A phenylalanine on a loop, close to a helix rich in charged side chains, was the most distinctive residue of this site. The target was a DUF5675 family protein from Cyclobacteriaceae, and its partner was a helical minibinder of 68 residues.

Target sequence: MKLLMKREYGTHVTRGEISLYGKLLCKTLEPSVSSESIPCPEGLYRLECEYDENSGWHLYFEADDRRIKIRYNSVSAAKDCIVPVTCFKESMPLFTRLACRKLTDRLMDCMEEGEEVWLEIYSKSKPSTQIRWKLNPQNTLQAQEG

Starting binder: LPNVKVSDINKRELSFITDPGFKEEFKNFVKENSVEEIEAFLKESGDPIFAKALAYFSDEVYEILKSQ

Here is the predicted structure of the unmutated complex.
């Protein structure tokens, strides 16, 4: 199965939406392209699950040398995380714990049945030229724009 | 407010609703919003879990709204 994550790059935060078969599953938060920890490149990633003592089972993927986690409660809009969100009220994300649990439970059910789960990250709104230079210093759009 | 019965809540939904982090966030949401805003949120979200949460926590919700 393949999830689609559409990003919109903002000055303070990167917002997105995850859908499956055209149906919205949740919204997302990622760091802004102006932060020290920019979002991972756009592209296609295989989701995996792992256990740790703090969060239990959670989803992640490898993006080059980075491990990107799909996690609730990354309090710093944290480095190398995608945070599921139910909705925004006045720019505040709401019910992120619920959104993360619902997404994680749904996708782990598929993985337990032996299905590979892929995440395609893309955008339709190009970031500013200055931001695109940070995401792709050679100003090539092939791998990152998808 | 919605006409949802606690008996309509399945096991997985109950697991989401009874999560302590969800409960705390939900109570704060009820405190910070009017009945009209809560009803608008239920329609906008399209997720029945929130109406089910209102039913499950009805006593606490009543006390919060009454104290306003």
């Amino acid at each position: 199965m393949k999830l689609l994550m559409k990003r919109e790059y903002g000055t303070h935060v990167t917002r997105g939406e995850i859908s499956l078969y055209g149906k919205l599953l949740c919204k997302t938060l990622e760091p802004s392209v102006s932060s020290e920890s920019i979002p991972c490149p756009e592209g296609l990633y295989r989701l995996e699950c792992e256990y740790d003592e703090n969060s239990g089972w959670h989803l992640y993927f490898e993006a080059d040398d980075r491990r990107i986690k799909i996690r609730y409660n990354s309090v710093s809009a944290a480095k190398d995380c995608i945070v599921p969100v139910t909705c925004f009220k006045e720019s505040m994300p709401l019910f992120t714990r619920l959104a993360c649990r619902k997404l994680t439970d749904r996708l782990m059910d598929c993985m337990e049945e032996g299905e590979e789960v892929w995440l395609e990250i893309y955008s339709k709104s190009k970031p500013s030229t200055q931001i695109r230079w940070k995401l792709n210093p050679q100003n090539t759009l092939q791998a990152q724009e998808g | 407010l919605p006409n949802v019965k606690v008996s309509d809540i399945n096991k997985r939904e109950l697991s989401f609703i009874t999560d302590p982090g969800f409960k705390e966030e939900f109570k704060n949401f009820v405190k910070e919003n009017s009945v009209e805003e809560i009803e608008a949120f239920l329609k906008e979200s399209g997720d029945p879990i929130f109406a089910k949460a209102l039913a499950y926590f009805s006593d606490e919700v009543y006390e919060i709204l009454k104290s306003q």

All structures and effects on binding were computed, so they are plausible estimates and none is a measurement.

In the starting model, five binder phenylalanines gathered around that loop residue, target Phe95. Along the adjoining target helix, the binder met hydrophobic Leu98, basic Arg97, Arg101 and Lys102, and acidic Asp105 and Asp109. Every substitution was made in the binder, and each variant was compared with its parent, the best design so far, called the incumbent.

## Round 1

With p.Asp19Val and p.Asp47Tyr engineered into the binder, the target was predicted to find it a far looser partner. Both loop aspartates had formed salt bridges, Asp19 with target Arg97 and Arg101, and Asp47 with target Lys102. The variant could not be placed reliably, probably because neutral side chains could not replace those charge pairs.

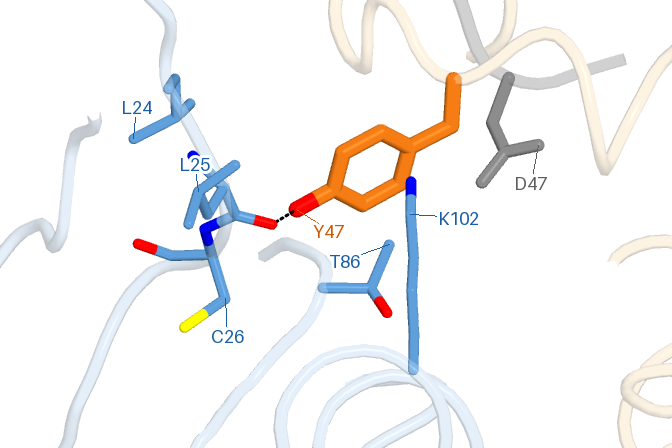
Substitution p.Asp47Tyr, with the old side chain in gray, the new one in orange, and target residues including Thr86 and Lys102 in blue. Here and below, any dashes link polar atoms that lie close in one sampled model; only those that persist from model to model count as bonds in the text.

## Round 2

Against the incumbent, p.Phe50Arg was predicted to leave a much poorer binder. Phe50, on binder helix 4, had rested against target Thr86, Phe95 and Leu98. Arginine gave no dependable binding arrangement, presumably because burying a charge in this largely nonpolar patch was costly.

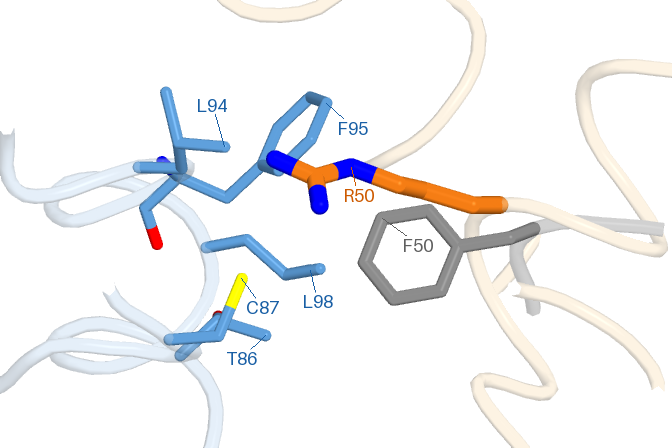
Substitution p.Phe50Arg, laid onto the earlier design's pose, near target Thr86, Phe95 and Leu98.

## Round 3

The variant with p.Glu25Gly and p.Phe50Ser showed a large loss in computed affinity. Glu25, on binder helix 2, had touched target Phe95 and hydrogen-bonded to its backbone. Glycine had no side chain to do either, and serine offered little of Phe50's bulk. The complex became uncertain, and either change could have been responsible.

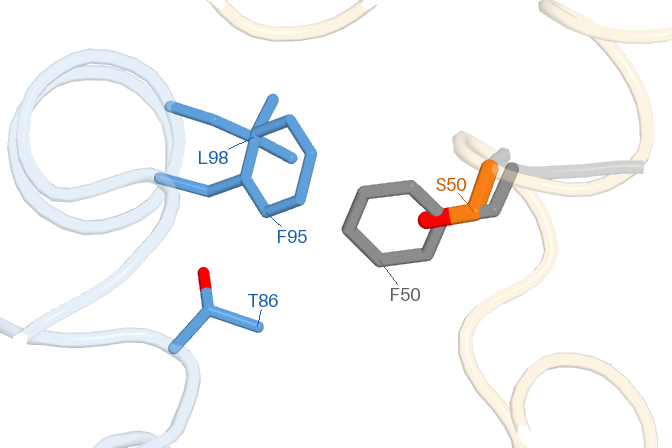
Substitution p.Phe50Ser, superimposed on the earlier pose, with target Thr86, Phe95 and Leu98.

## Round 4

Given p.Asp19Asn alone, the binder was expected to hold the target far more loosely. Asparagine nearly matches aspartate in shape but cannot form salt bridges like those to target Arg97 and Arg101. No convincing pose emerged, suggesting that the negative charge itself mattered in this binder loop.

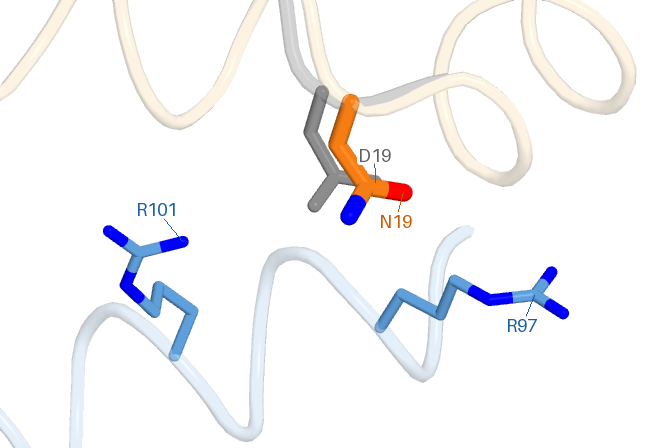
Substitution p.Asp19Asn beside target Arg97 and Arg101.

## Round 5

Together, p.Phe16Ile and p.Phe29Tyr were predicted to make a much poorer binder than the incumbent. Binder Phe16 had lain against target Leu98, Arg101, Lys102 and Asp105, and binder Phe29 against target Leu94 and Phe95. Isoleucine shortened one side chain while tyrosine added a hydroxyl to the other. The model could not settle on a complex, and the two effects were inseparable.

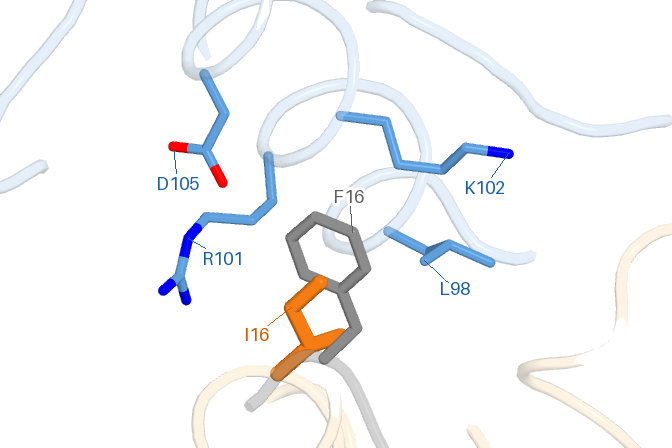
Substitution p.Phe16Ile with target Leu98, Arg101, Lys102 and Asp105.

## Round 6

Variant p.Phe50Met, modelled against the target, lost affinity. Methionine kept the contact with target Phe95 but gave up Thr86 and Leu98, although binder Ile49 now reached the latter. A flexible hydrophobic chain seemed a partial stand-in for the ring, less disruptive than arginine.

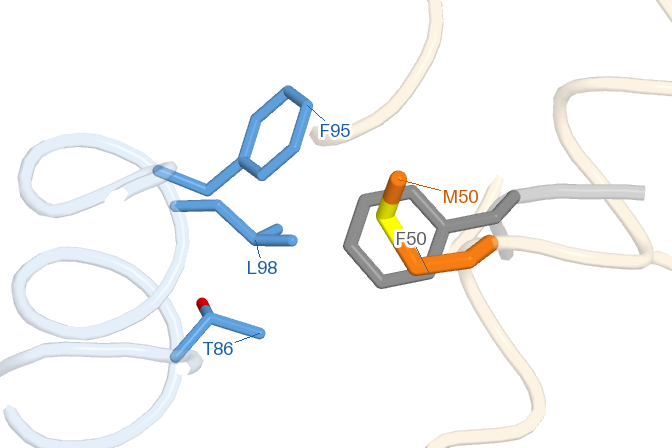
Substitution p.Phe50Met facing target Thr86, Phe95 and Leu98.

## Round 7

With p.Ser15Asp in binder helix 1, the target was predicted to find an essentially unchanged partner. The backbone hydrogen bond to target Arg101 remained, while the side-chain hydrogen bond became a salt bridge, and binder Ile49 again met target Leu98. The cost of stripping water from a charge may have offset the attraction. The starting design remained the incumbent.

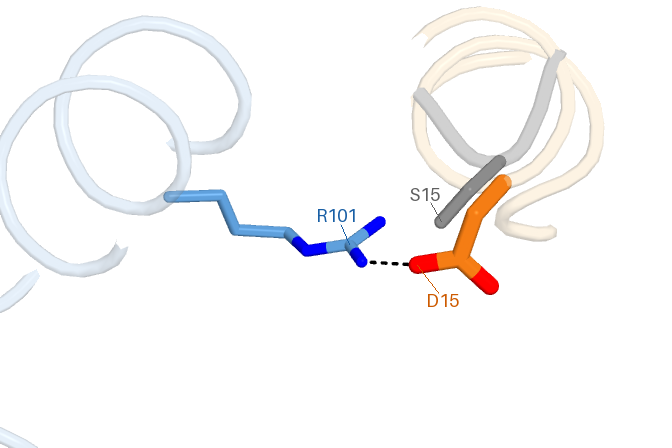
Substitution p.Ser15Asp next to target Arg101.

## Round 8

Relative to the incumbent, p.Glu25Asp with p.Phe41Gln was predicted to weaken binding greatly. Aspartate kept the charge but may have been too short to reach the backbone of target Phe95. Glutamine, on binder helix 3, replaced a ring that had covered target Cys87 and Phe95. No trustworthy pose was available to check either explanation.

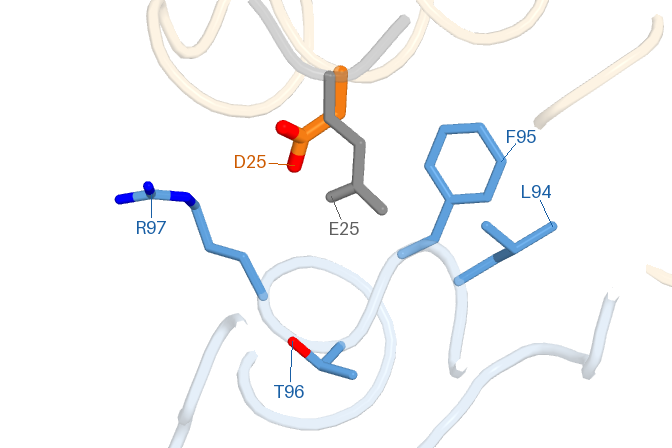
Substitution p.Glu25Asp alongside target residues Leu94 to Arg97.

## Round 9

Variant p.Phe22Leu brought a large loss in predicted affinity. On binder helix 2, Phe22 had spanned target Phe95 and Leu98, whereas leucine touched Arg97 and Leu98. Binder Phe41 also traded target Phe95 for Lys89 and Leu94, and binder Arg12 and Ser15 each lost a polar link. Despite a new salt bridge from binder Glu44 to target Lys27, the interface apparently sat less well without the ring.

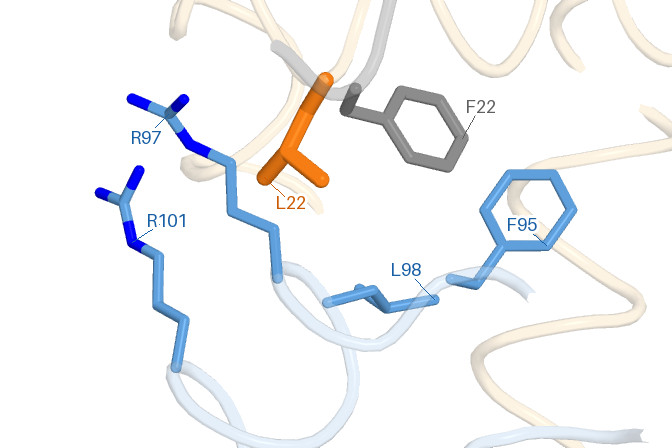
Substitution p.Phe22Leu among target Phe95, Arg97, Leu98 and Arg101.

## Round 10

Once p.Phe29Ile was introduced, the binder was modelled as a far looser partner. The ring had contacted target Leu94 and Phe95, and its replacement left the binder's placement unresolved. Isoleucine is also hydrophobic, but its branch next to the backbone may have suited neither binder helix 2 nor the available space.

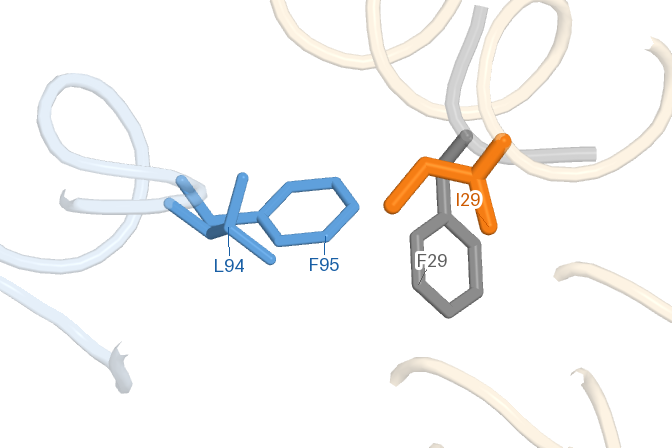
Substitution p.Phe29Ile near target Leu94 and Phe95.

## Round 11

Against the incumbent, p.Glu25Phe and p.Asn33Trp were expected to leave a much poorer binder. The original side chains had hydrogen-bonded to the target's Phe95 backbone and Lys89, respectively. No reliable complex formed in the model, which could reflect lost hydrogen bonds, crowding by the large rings, or both.

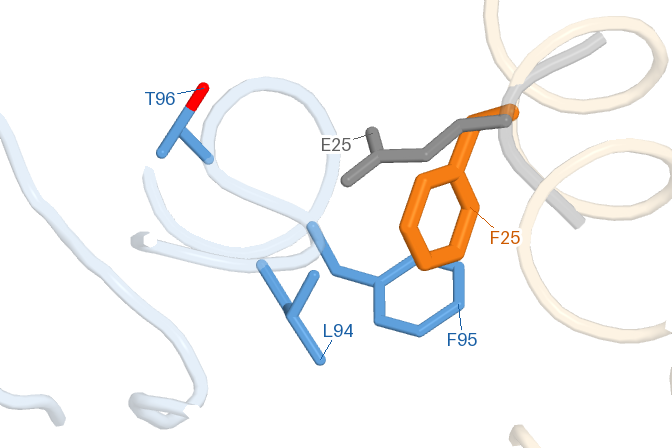
Substitution p.Glu25Phe, overlaid on the earlier pose, with target Leu94, Phe95 and Thr96.

## Round 12

Variant p.Phe16Tyr showed a gain in computed affinity. On binder helix 1, tyrosine preserved the packing against target Leu98, Arg101, Lys102 and Asp105 and added a hydrogen bond to Asp105. Binder Arg12 also gained a salt bridge to that aspartate, while binder Phe29 lost target Leu94. The hydroxyl probably helped because an acceptor already lay at the ring's edge. This variant became the incumbent.

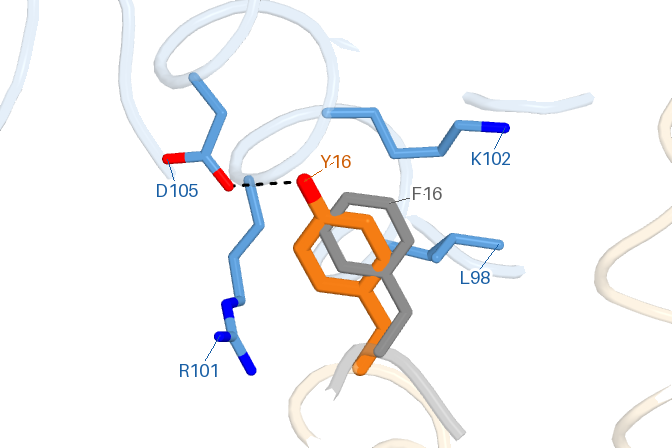
Substitution p.Phe16Tyr against target Leu98, Arg101, Lys102 and Asp105.

## Round 13

With p.Gly21Glu and p.Phe57Tyr added, the target was predicted to find the binder a tighter partner. Gly21, on binder helix 2, had only grazed target Arg97. Glutamate packed against target Tyr72 and Arg97, forming a hydrogen bond with the first and a salt bridge with the second, and binder Phe29 regained target Leu94. Position 57, on binder helix 4, made no lasting target contact before or after. The contacts pointed to glutamate, but neither substitution was tested alone. Both were carried forward.

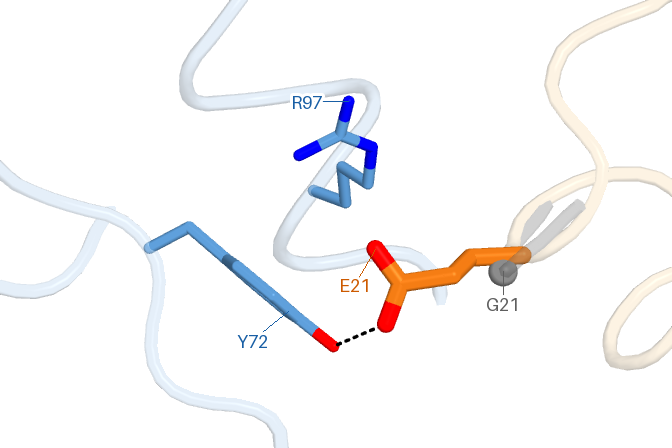
Substitution p.Gly21Glu with target Tyr72 and Arg97.

## Round 14

Compared with the new incumbent, p.Glu21Arg and p.Phe41Gln were predicted to give a far poorer binder. Arginine lost target Tyr72 and put a positive charge beside target Arg97, probably turning attraction into repulsion. Glutamine kept target Cys87 but lost Phe95. Binder Asp19 and Phe50 also shed some packing, and the damage could not be assigned to one substitution.

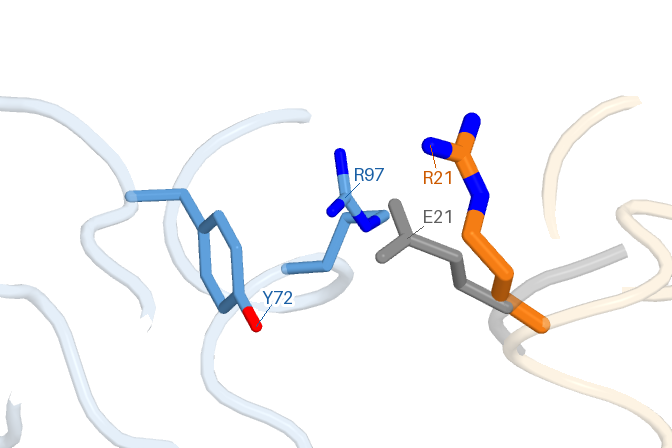
Substitution p.Glu21Arg near target Tyr72 and Arg97.

## Round 15

The variant with p.Phe29Leu and p.Ser45Val gained predicted affinity. Leucine kept target Phe95 but released Leu94, and binder Phe26 lost its contact with Phe95. On binder helix 3, where serine had made no consistent contact, valine reached target Thr86 and Cys87. That new packing may have outweighed the losses, and leucine, which branches farther out than isoleucine, may have fitted its helix comfortably. Both substitutions entered the incumbent, their separate contributions unknown.

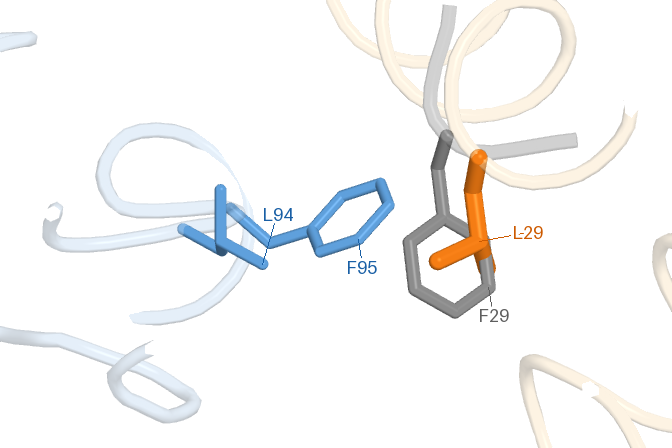
Substitution p.Phe29Leu beside target Leu94 and Phe95.

## Round 16

Carrying p.Arg12Thr and p.Phe22Ser, the binder was expected to be a far looser partner. Arg12, on binder helix 1, had formed salt bridges with target Asp105 and Asp109, while binder Phe22 had covered target Phe95 and Leu98. Small polar residues could presumably fill neither role, and the model found no credible placement.

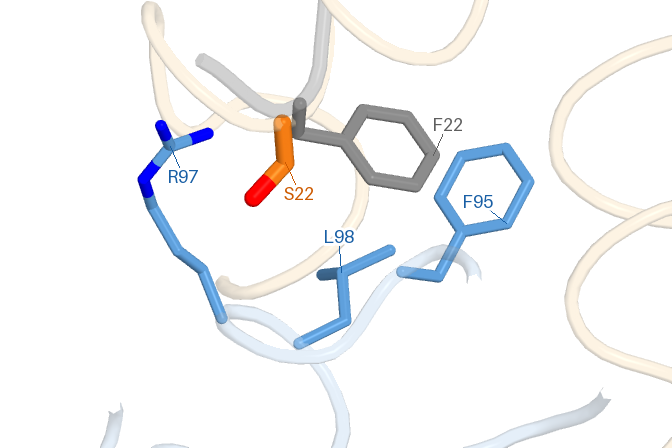
Substitution p.Phe22Ser with target Phe95, Arg97 and Leu98.

## Round 17

Against the incumbent, p.Ile49Asn was predicted to leave a much poorer binder. Ile49, on binder helix 4, had merely brushed target Leu98 and Lys102, and asparagine brushed only Lys102, so direct contacts did not explain the result. Elsewhere, despite some new contacts, binder Ser15 lost its hydrogen bonds to target Arg101, and binder Arg12 its salt bridge to target Asp105. Isoleucine may have helped position the binder's helices.

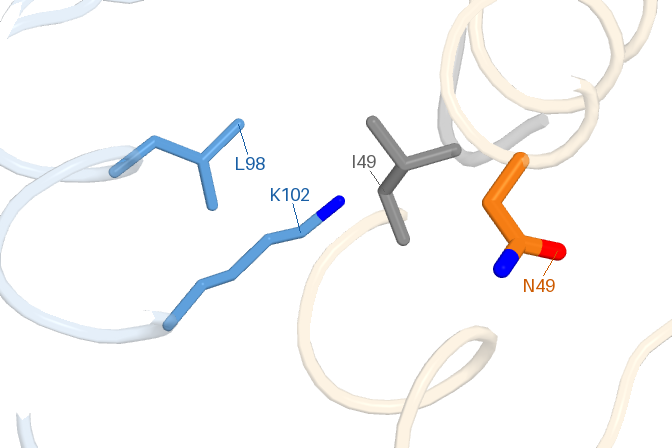
Substitution p.Ile49Asn near target Leu98 and Lys102.

## Round 18

The variant with p.Arg12Asn and p.Asp19Tyr showed a large loss in modelled affinity. Asparagine made no persistent target contact, and tyrosine only leaned on target Arg101, so the salt bridges from both positions disappeared. Binder Ser15 and Val45 also lost contacts. New packing by binder Phe26 and Ile49 apparently could not compensate, and the incumbent stood.

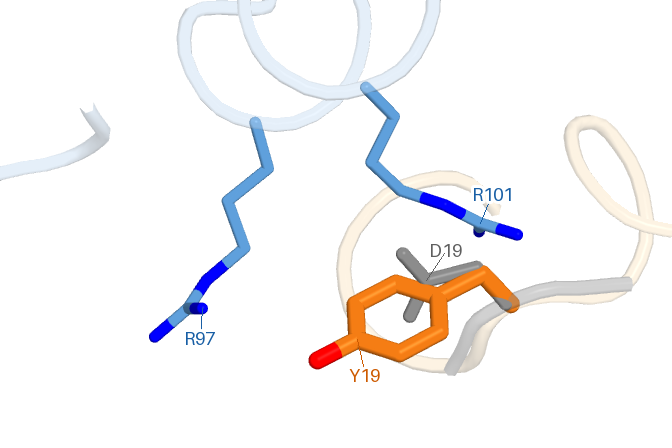
Substitution p.Asp19Tyr facing target Arg97 and Arg101.

## The resulting design

The best design was the incumbent from round 15, carrying p.Phe16Tyr, p.Gly21Glu, p.Phe29Leu, p.Ser45Val and p.Phe57Tyr. It was predicted to bind far better than the start, and its interface was modelled with confidence.

Final binder: LPNVKVSDINKRELSYITDPEFKEEFKNLVKENSVEEIEAFLKEVGDPIFAKALAYYSDEVYEILKSQ

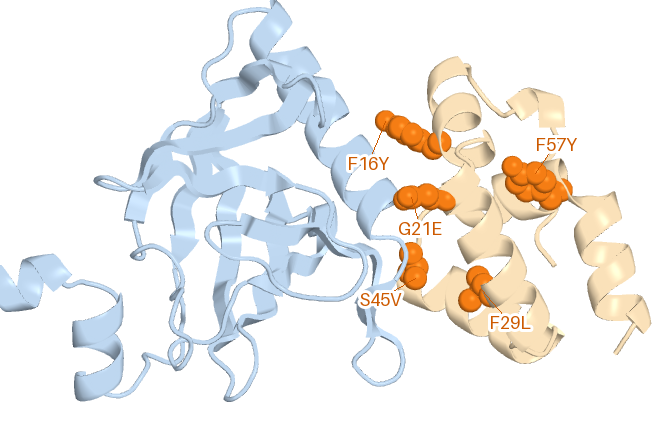
The whole final complex, with the target in pale blue, the binder in pale orange, and side chains that differ from the start as orange spheres.

## What the target favored

The predictions favored a hydrophobic center around target Phe95 and Leu98, with phenylalanine at binder positions 22 and 50. Binder Phe41 belonged to this cluster too, although it was only replaced alongside other changes. Binder Leu29 and Val45 were favored as a pair, with valine extending the packing over target Thr86 and Cys87.

Around that center, the models preferred matched charges and hydrogen bonds. Binder Asp19 paired with target Arg97 and Arg101, and binder Tyr16 offered both a ring for packing and a hydroxyl for target Asp105. Paired substitutions gave less direct support to binder Glu21 beside target Tyr72 and Arg97, binder Glu25 at the backbone of target Phe95, and binder Arg12 opposite target Asp105 and Asp109. The same held for binder Asn33 and Asp47 at target Lys89 and Lys102. Binder position 15 accepted serine or aspartate.

In the binder, the predictions argued against neutralizing Asp19, removing the rings at 22 or 50, placing isoleucine at 29, or exchanging Ile49 for polar asparagine. A positive charge beside target Arg97 was probably also best avoided.